Scientist: An arginine on a helix of our target, a DUF1652 domain-containing protein from Pseudomonas, faces acidic side chains of an antibody Fv. Numbering is sequential along each chain.

Target: MHRLTAKIRSALPSDTPFALDVHDEVIELTISDPASSSVISRLLYQRHLENRGLLDTLVNDIQAELLRNRCGTY

Starting Fv: VH: EVQLQQSGTVLARPGTSVKMSCKASGYDFAFYIFHWVKQRPGQGLEWIGSIDPYDGVTNYKQKFKGKAKLTAVTSASTAYMEVNSLTNEDSAVYYCTRFDVPRTKPYWGQGTLVTVSA VL: DIQMTQTTSSLSASLGDRVTIGCRASQDVRNYLNWYQQKPDGAVRLLIYYANKLESGVPSRFSGSGSGTHFSLTISNLEQEDIGTYFCHQGYYLRQTFGSGTKLEIK

In silico complex, binder last:
Amino acid sequence: MHRLTAKIRSALPSDTPFALDVHDEVIELTISDPASSSVISRLLYQRHLENRGLLDTLVNDIQAELLRNRCGTY
Amino acid sequence: EVQLQQSGTVLARPGTSVKMSCKASGYDFAFYIFHWVKQRPGQGLEWIGSIDPYDGVTNYKQKFKGKAKLTAVTSASTAYMEVNSLTNEDSAVYYCTRFDVPRTKPYWGQGTLVTVSA
Amino acid sequence: DIQMTQTTSSLSASLGDRVTIGCRASQDVRNYLNWYQQKPDGAVRLLIYYANKLESGVPSRFSGSGSGTHFSLTISNLEQEDIGTYFCHQGYYLRQTFGSGTKLEIK
Repeated sequence: MHRLTAKIRSALPSDTPFALDVHDEVIELTISDPASSSVISRLLYQRHLENRGLLDTLVNDIQAELLRNRCGTY
Repeated sequence: EVQLQQSGTVLARPGTSVKMSCKASGYDFAFYIFHWVKQRPGQGLEWIGSIDPYDGVTNYKQKFKGKAKLTAVTSASTAYMEVNSLTNEDSAVYYCTRFDVPRTKPYWGQGTLVTVSA
Repeated sequence: DIQMTQTTSSLSASLGDRVTIGCRASQDVRNYLNWYQQKPDGAVRLLIYYANKLESGVPSRFSGSGSGTHFSLTISNLEQEDIGTYFCHQGYYLRQTFGSGTKLEIK
């Protein structure tokens, strides 16, 4: 769990808070972006914790959505 | 735009196998776990299982273990399902599905009709 | 596996009515709840995702509400083409599950 937290923290701008909500075997990742007034949500399963490639791909996808949200704020 | 295009209708005999496909476009195929769902005529929707397209790892509902086999070919952006030892109970429409990036919106293929008859 | 319960299996209503269909999850699914319409000819259409988000091309007379374990689909100003069966679906857990459906008929 703290490896996941560290990975998410390092992938996001420092002004972008996030939360991990663990329920049973599901992790809900919620990212709040004050710069664009947007929220990004993703579901992570055990597969994401066991497969670094799948997790890296999901992180890259989050970063791309964050960029799109900031570019479209106007 | 995300699209899931499924292979065409199959007419099959009991005891044979069928392999159907689901081709994904409009996104990076490896980003999302893929799901398959069955619907018999006049009945509800039933989850079959999932596949991680990155490394091929699967998860099945118990009743479908050994009955369905999920695979994926990442270079072709295509997921496959093979249903073996066909009986009349396997006559159904089979859907592939994937969730949208924001808020996990589901995307569905158009379905593949499989009819098993003597 | 999590169970999705639609206690009303069929419902009769008149044109122009407001109809509400319920769905209950056996465990908390947050807002990861979808609604589908299946027409008498078998066609299946996503109506609502994430509990209350209207799918593109779906009339605004459809709306969804609820979170956690209790959810509702509301159809205002009922029209003839709304005949069909309505299913809820939880997409929170990897292992997906569906309600048994509520059949809507017009008097």

Colleague: Every structure and binding effect here, however believable, is computed rather than measured.

Scientist: What comes of heavy-chain Y54F with light-chain Y92W?

Colleague: Heavy-chain Tyr54 rests on target Asn51 and Gly53. Light-chain Tyr92 lies against target Val26 and Leu43, with a backbone hydrogen bond to Tyr45. The modelled interface deteriorates, so the starting Fv remains our template, the best design so far. No reliable pose emerges to implicate either change.

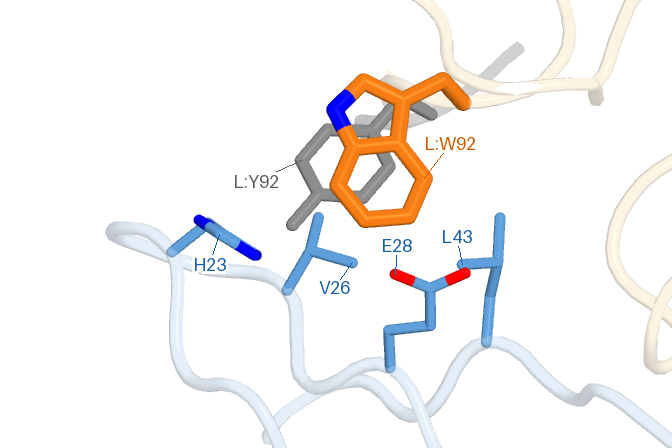
Light-chain Y92W near target Val26 and Leu43, with the old side chain gray, the new orange and target residues blue. In every panel, a dashed line is a polar contact in that particular model; the discussion ignores those that don't recur across predictions.

Scientist: And heavy-chain Y32K with light-chain L94T?

Colleague: Heavy-chain Tyr32 grazes target Asp61, and light-chain Leu94 leans on target Tyr45. Again the modelled interface deteriorates. The pose is uncertain, though threonine may cover that ring less well.

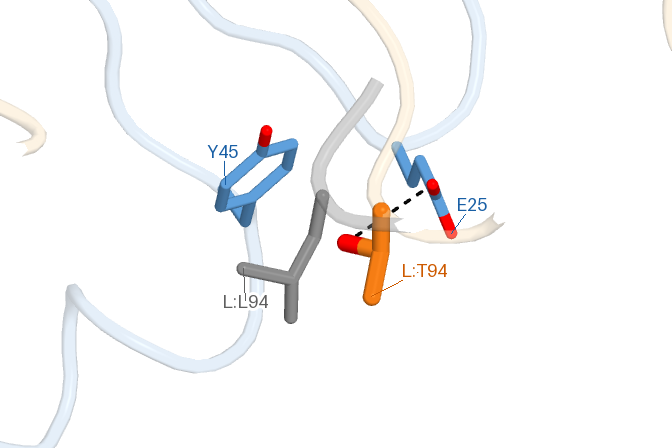
Light-chain L94T beside target Glu25 and Tyr45.

Scientist: How about heavy-chain Y54R and D55N?

Colleague: Heavy-chain Tyr54 meets target Asn51 and Gly53, while heavy-chain Asp55 forms a salt bridge with target Arg47. The modelled interface deteriorates sharply, leaving no dependable pose. Adding positive charge while removing an acid probably suits that arginine poorly.

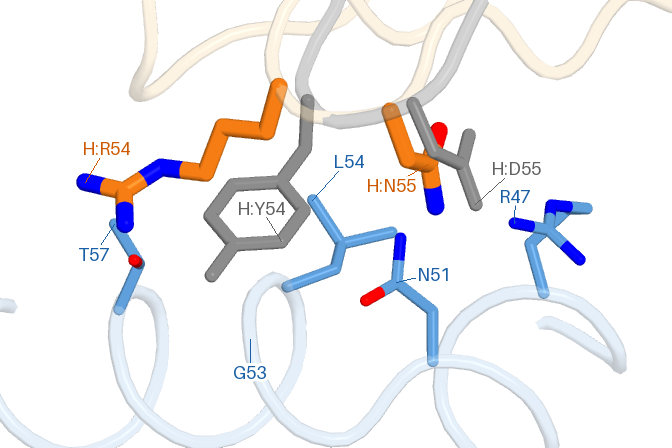
Heavy-chain Y54R and D55N overlaid on the template's pose, near target Arg47 and Asn51.

Scientist: Suppose we combine heavy-chain D52V with light-chain Y50I and Y93S?

Colleague: Heavy-chain Asp52 pairs with target Arg47 and hydrogen-bonds to Asn51. Light-chain Tyr50 brushes target Glu28 and Ser41; light-chain Tyr93 hydrogen-bonds to target His23 and Asp24 and touches Val26. This design's modelled interface deteriorates greatly. Its placement is unresolved, but lost polar bonds are a plausible cause.

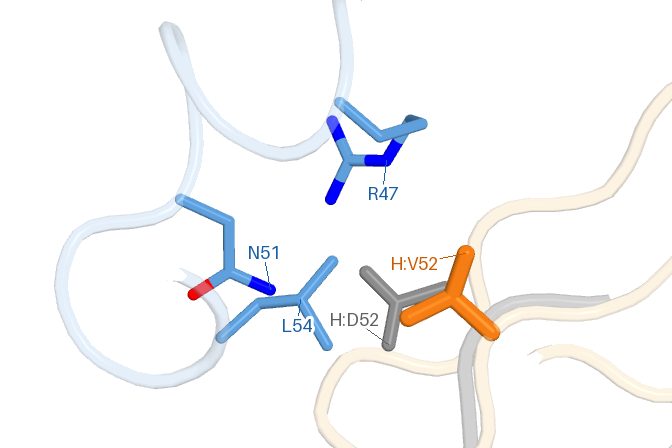
Heavy-chain D52V overlaid on the template's pose, near target Arg47 and Asn51.

Scientist: What do heavy-chain Y54N and T104I do?

Colleague: They replace the ring against target Asn51 and Gly53 and a threonine that just reaches target Leu43. The modelled interface deteriorates, with no trustworthy contacts to explain why.

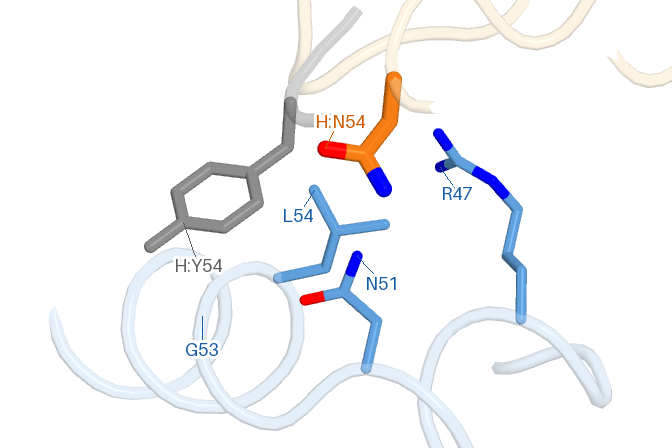
Heavy-chain Y54N beside target Asn51, Gly53 and Leu54.

Scientist: And heavy-chain D52L and R103V, plus light-chain Y93V?

Colleague: Heavy-chain Asp52 bonds to target Arg47 and Asn51, heavy-chain Arg103 skims target Val39 and Ser41, and light-chain Tyr93 bonds to target His23 and Asp24. Here too the modelled interface deteriorates, without a settled pose. Hydrocarbon side chains cannot supply those bonds, which may account for it.

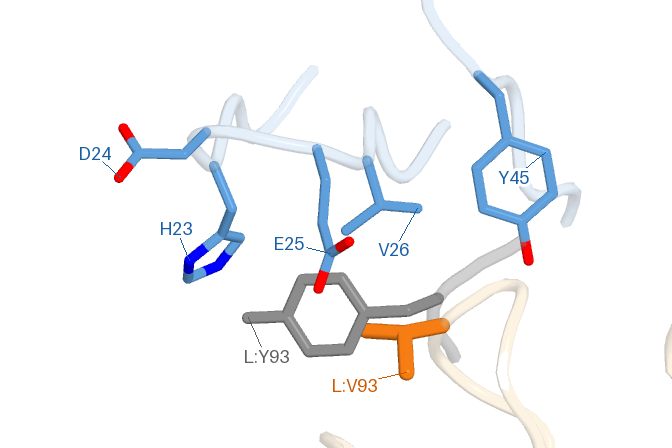
Light-chain Y93V near target His23, Asp24 and Val26.

Scientist: How about heavy-chain I33D, V57Y and P102K?

Colleague: Heavy-chain Ile33 and Val57 both touch target Arg47, with Ile33 also meeting target Leu54. Heavy-chain Pro102 scarcely reaches target Arg42 and Glu65. The modelled interface improves greatly, and this becomes the template. Heavy-chain Asp33 forms a salt bridge with target Arg47, heavy-chain Tyr57 lies against that arginine, and heavy-chain Lys102 pairs with target Glu65. Light-chain Tyr93 also gains contact with target Glu25. Better charge matching is a likely reason, though no change is isolated.

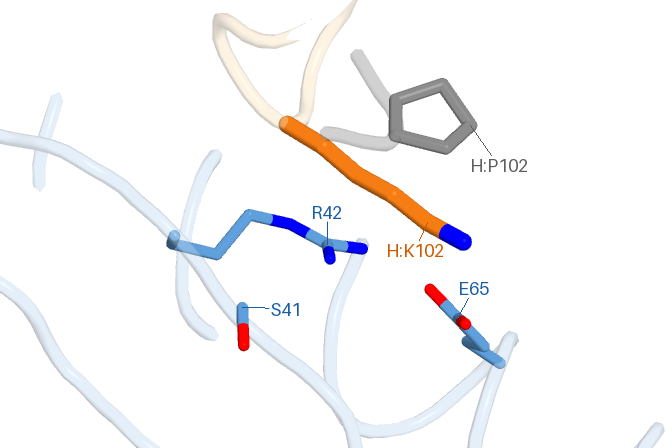
Heavy-chain P102K near target Arg42 and Glu65, with the earlier binder superimposed.

Scientist: From there, what about heavy-chain R103Y with light-chain Y92N?

Colleague: Heavy-chain Arg103 now rests on target Leu43 and Tyr45. Light-chain Tyr92 covers target Val26 and Leu43 and keeps its backbone bond to Tyr45. The modelled interface deteriorates severely. No clear pose results, but small, polar asparagine may leave that hydrophobic patch uncovered.

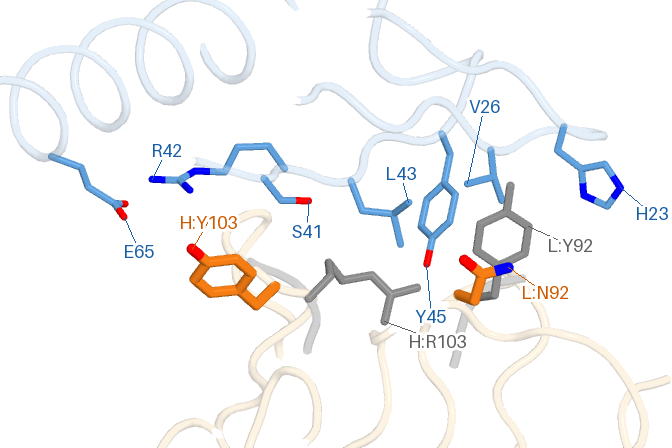
Light-chain Y92N and heavy-chain R103Y around target Val26, Leu43 and Tyr45.

Scientist: And heavy-chain V101I with light-chain L94E?

Colleague: Heavy-chain Val101 grazes target Arg42 and Asp61; light-chain Leu94 sits on target Tyr45. The modelled interface deteriorates steeply, and the pose shifts. Light-chain Glu94 pairs with target Arg9 and meets Phe18 through packing and a backbone hydrogen bond, while heavy-chain Ile101 finds no lasting partner. The new charge may favor a competing placement.

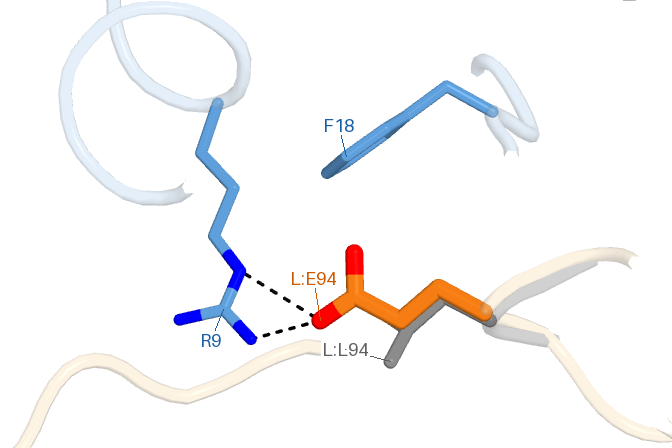
Light-chain L94E near target Arg9 and Phe18, with the earlier binder superimposed.

Scientist: What happens with heavy-chain D33E and Y54N?

Colleague: Heavy-chain Asp33 pairs with target Arg47, and heavy-chain Tyr54 touches target Asn51 and Gly53. With these changes the modelled interface improves, and both enter the template. Heavy-chain Glu33 hydrogen-bonds to target His48, perhaps thanks to its longer reach, and heavy-chain Asn54 nestles against target Asn51 and Leu54. Y54N also appears in an earlier losing design, so its own contribution is unclear.

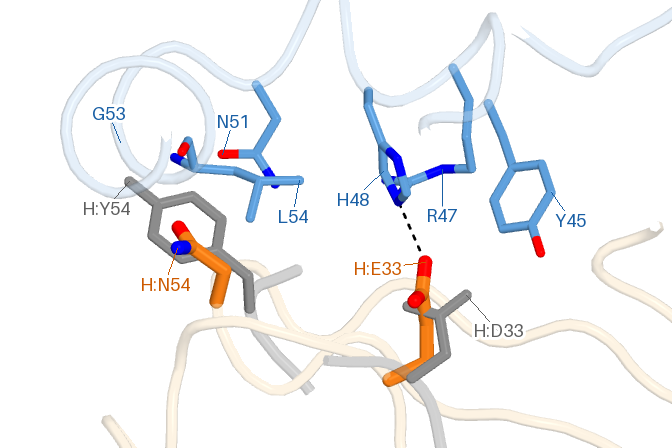
Heavy-chain D33E and Y54N near target Arg47, His48, Asn51 and Leu54.

Scientist: How does heavy-chain Y32L fare with light-chain R30N?

Colleague: Heavy-chain Tyr32 now contacts target Leu54. Light-chain Arg30 forms a salt bridge with target Asp21 and leans on His23. The modelled interface deteriorates markedly, with no convincing pose. Losing the charge pair, the aromatic packing or both could be responsible.

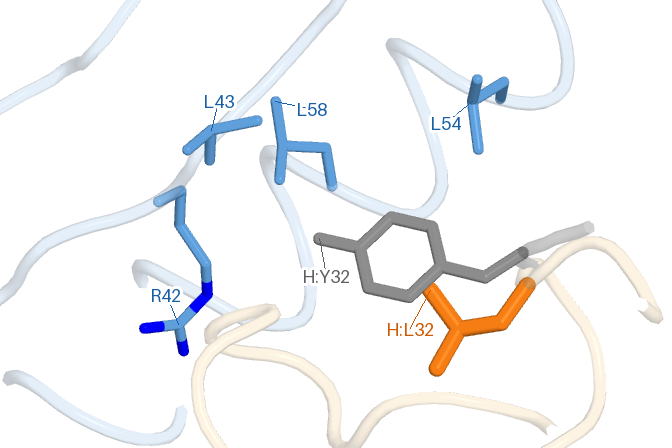
Heavy-chain Y32L overlaid on the template's pose, near target Leu54 and Leu58.

Scientist: And heavy-chain Y32F with E33F?

Colleague: The tyrosine touches target Leu54, and the glutamate bonds to target His48. The modelled interface deteriorates greatly. Heavy-chain Phe32 has no stable contact, heavy-chain Phe33 lies on target Arg47, and target Asn51 loses its hydrogen bond with heavy-chain Asp52 and its packing with Asn54. A bulky ring replacing the acid may unsettle this polar cluster.

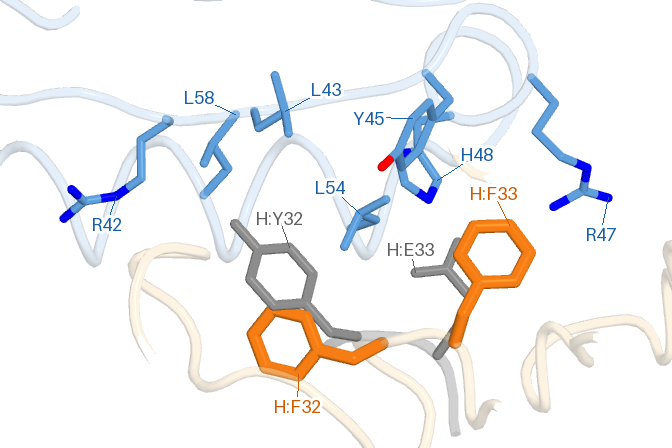
Heavy-chain Y32F and E33F near target Arg47, His48 and Leu54.

Scientist: What about heavy-chain E33D with light-chain Y93S and L94E?

Colleague: Heavy-chain Glu33 bonds to target His48, and light-chain Tyr93 spans target His23 through Val26. Light-chain Leu94 touches target Tyr45 and has a backbone hydrogen bond to Glu25. Once more the modelled interface deteriorates sharply. Both new acids pair with target Arg47, but heavy-chain Asp55 loses its bridge there, and heavy-chain Asp52 and Asn54 lose contacts with target Asn51. Light-chain Ser93 only brushes target Tyr45. The acids may be competing for the arginine, while serine seems too short to replace tyrosine.

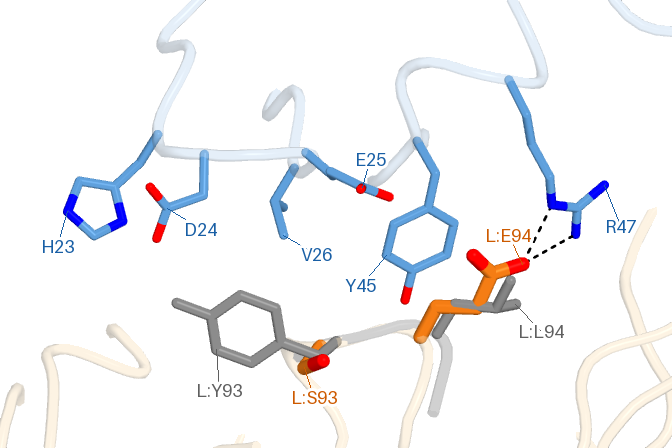
Light-chain Y93S and L94E near target His23, Asp24, Tyr45 and Arg47.

Scientist: And heavy-chain F34M with light-chain N52S and L94E?

Colleague: Of the old residues, only light-chain Leu94 consistently meets the target, at Glu25 and Tyr45. The modelled interface deteriorates. The pose moves, taking light-chain Glu94 to target Arg9 and Phe18, while the other new residues stay disengaged. Heavy-chain Phe31, Tyr32 and Asp52 lose contacts with target Leu58, Leu54 and Asn51 respectively, which probably outweighs the new salt bridge.

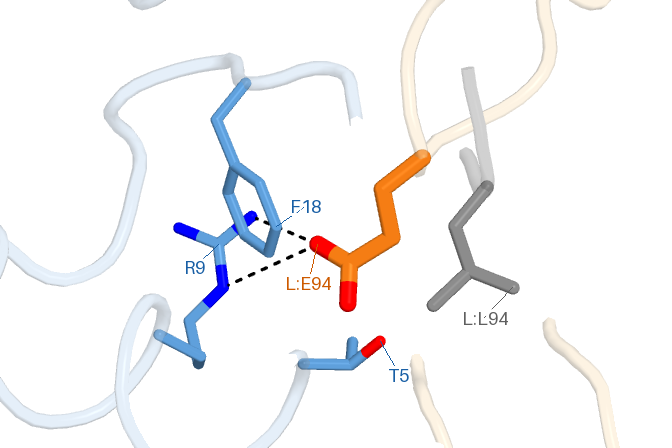
Light-chain L94E near target Thr5, Arg9 and Phe18, with the earlier binder superimposed.

Scientist: What of heavy-chain E33D with just light-chain L94E?

Colleague: Heavy-chain Glu33 engages target His48, and light-chain Leu94 meets target Glu25 and Tyr45. Even with light-chain Tyr93 retained, the modelled interface deteriorates severely. The Fv adopts a different pose, with heavy-chain Asp33 lacking a steady partner and light-chain Glu94 again at target Arg9 and Phe18. Every design containing L94E loses, suggesting that acid there disturbs the fit, although it never appears alone.

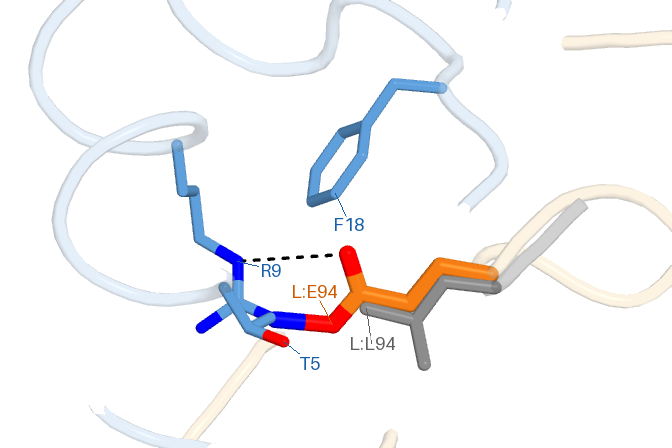
Light-chain L94E and the superimposed earlier binder beside target Thr5, Arg9 and Phe18.

Scientist: Which design is best overall?

Colleague: The template carrying heavy-chain I33E, Y54N, V57Y and P102K relative to the start, with the light chain unchanged. Its modelled interface improves greatly on the original, though the predicted structure is only moderately certain.

Its sequence is: VH: EVQLQQSGTVLARPGTSVKMSCKASGYDFAFYEFHWVKQRPGQGLEWIGSIDPNDGYTNYKQKFKGKAKLTAVTSASTAYMEVNSLTNEDSAVYYCTRFDVKRTKPYWGQGTLVTVSA VL: DIQMTQTTSSLSASLGDRVTIGCRASQDVRNYLNWYQQKPDGAVRLLIYYANKLESGVPSRFSGSGSGTHFSLTISNLEQEDIGTYFCHQGYYLRQTFGSGTKLEIK

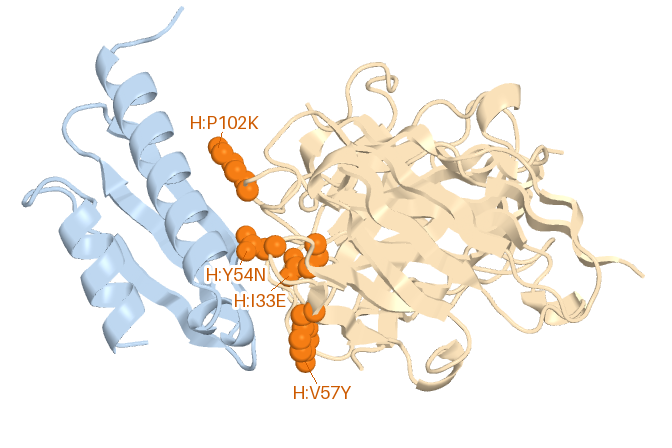
The whole final complex, with the target pale blue, the binder pale orange and side chains differing from the start as orange spheres.

Scientist: So what does this target want from a binder?

Colleague: The predictions favor matched charges alongside aromatic packing, though grouped changes leave individual roles inferred. On the heavy chain, that means acidic Asp52 and Asp55 and aromatic Tyr57 around target Arg47, Glu33 reaching target His48, and positive Lys102 facing target Glu65. Heavy-chain Phe31, Tyr32 and Asn54 cover target Leu54, while the long heavy-chain Arg103 lies across target Leu43 and Tyr45.

On the light chain, they favor positive Arg30 opposite target Asp21, Tyr32 bonding to target Glu28, aromatic Tyr92 over target Val26 and Leu43, Tyr93 bonding to target His23 and Asp24, and hydrophobic Leu94 on target Tyr45. They disfavor stripping acids from around target Arg47, shrinking the contacting light-chain tyrosines, and placing glutamate at light-chain position 94, where a new salt bridge comes with lost contacts or a displaced pose.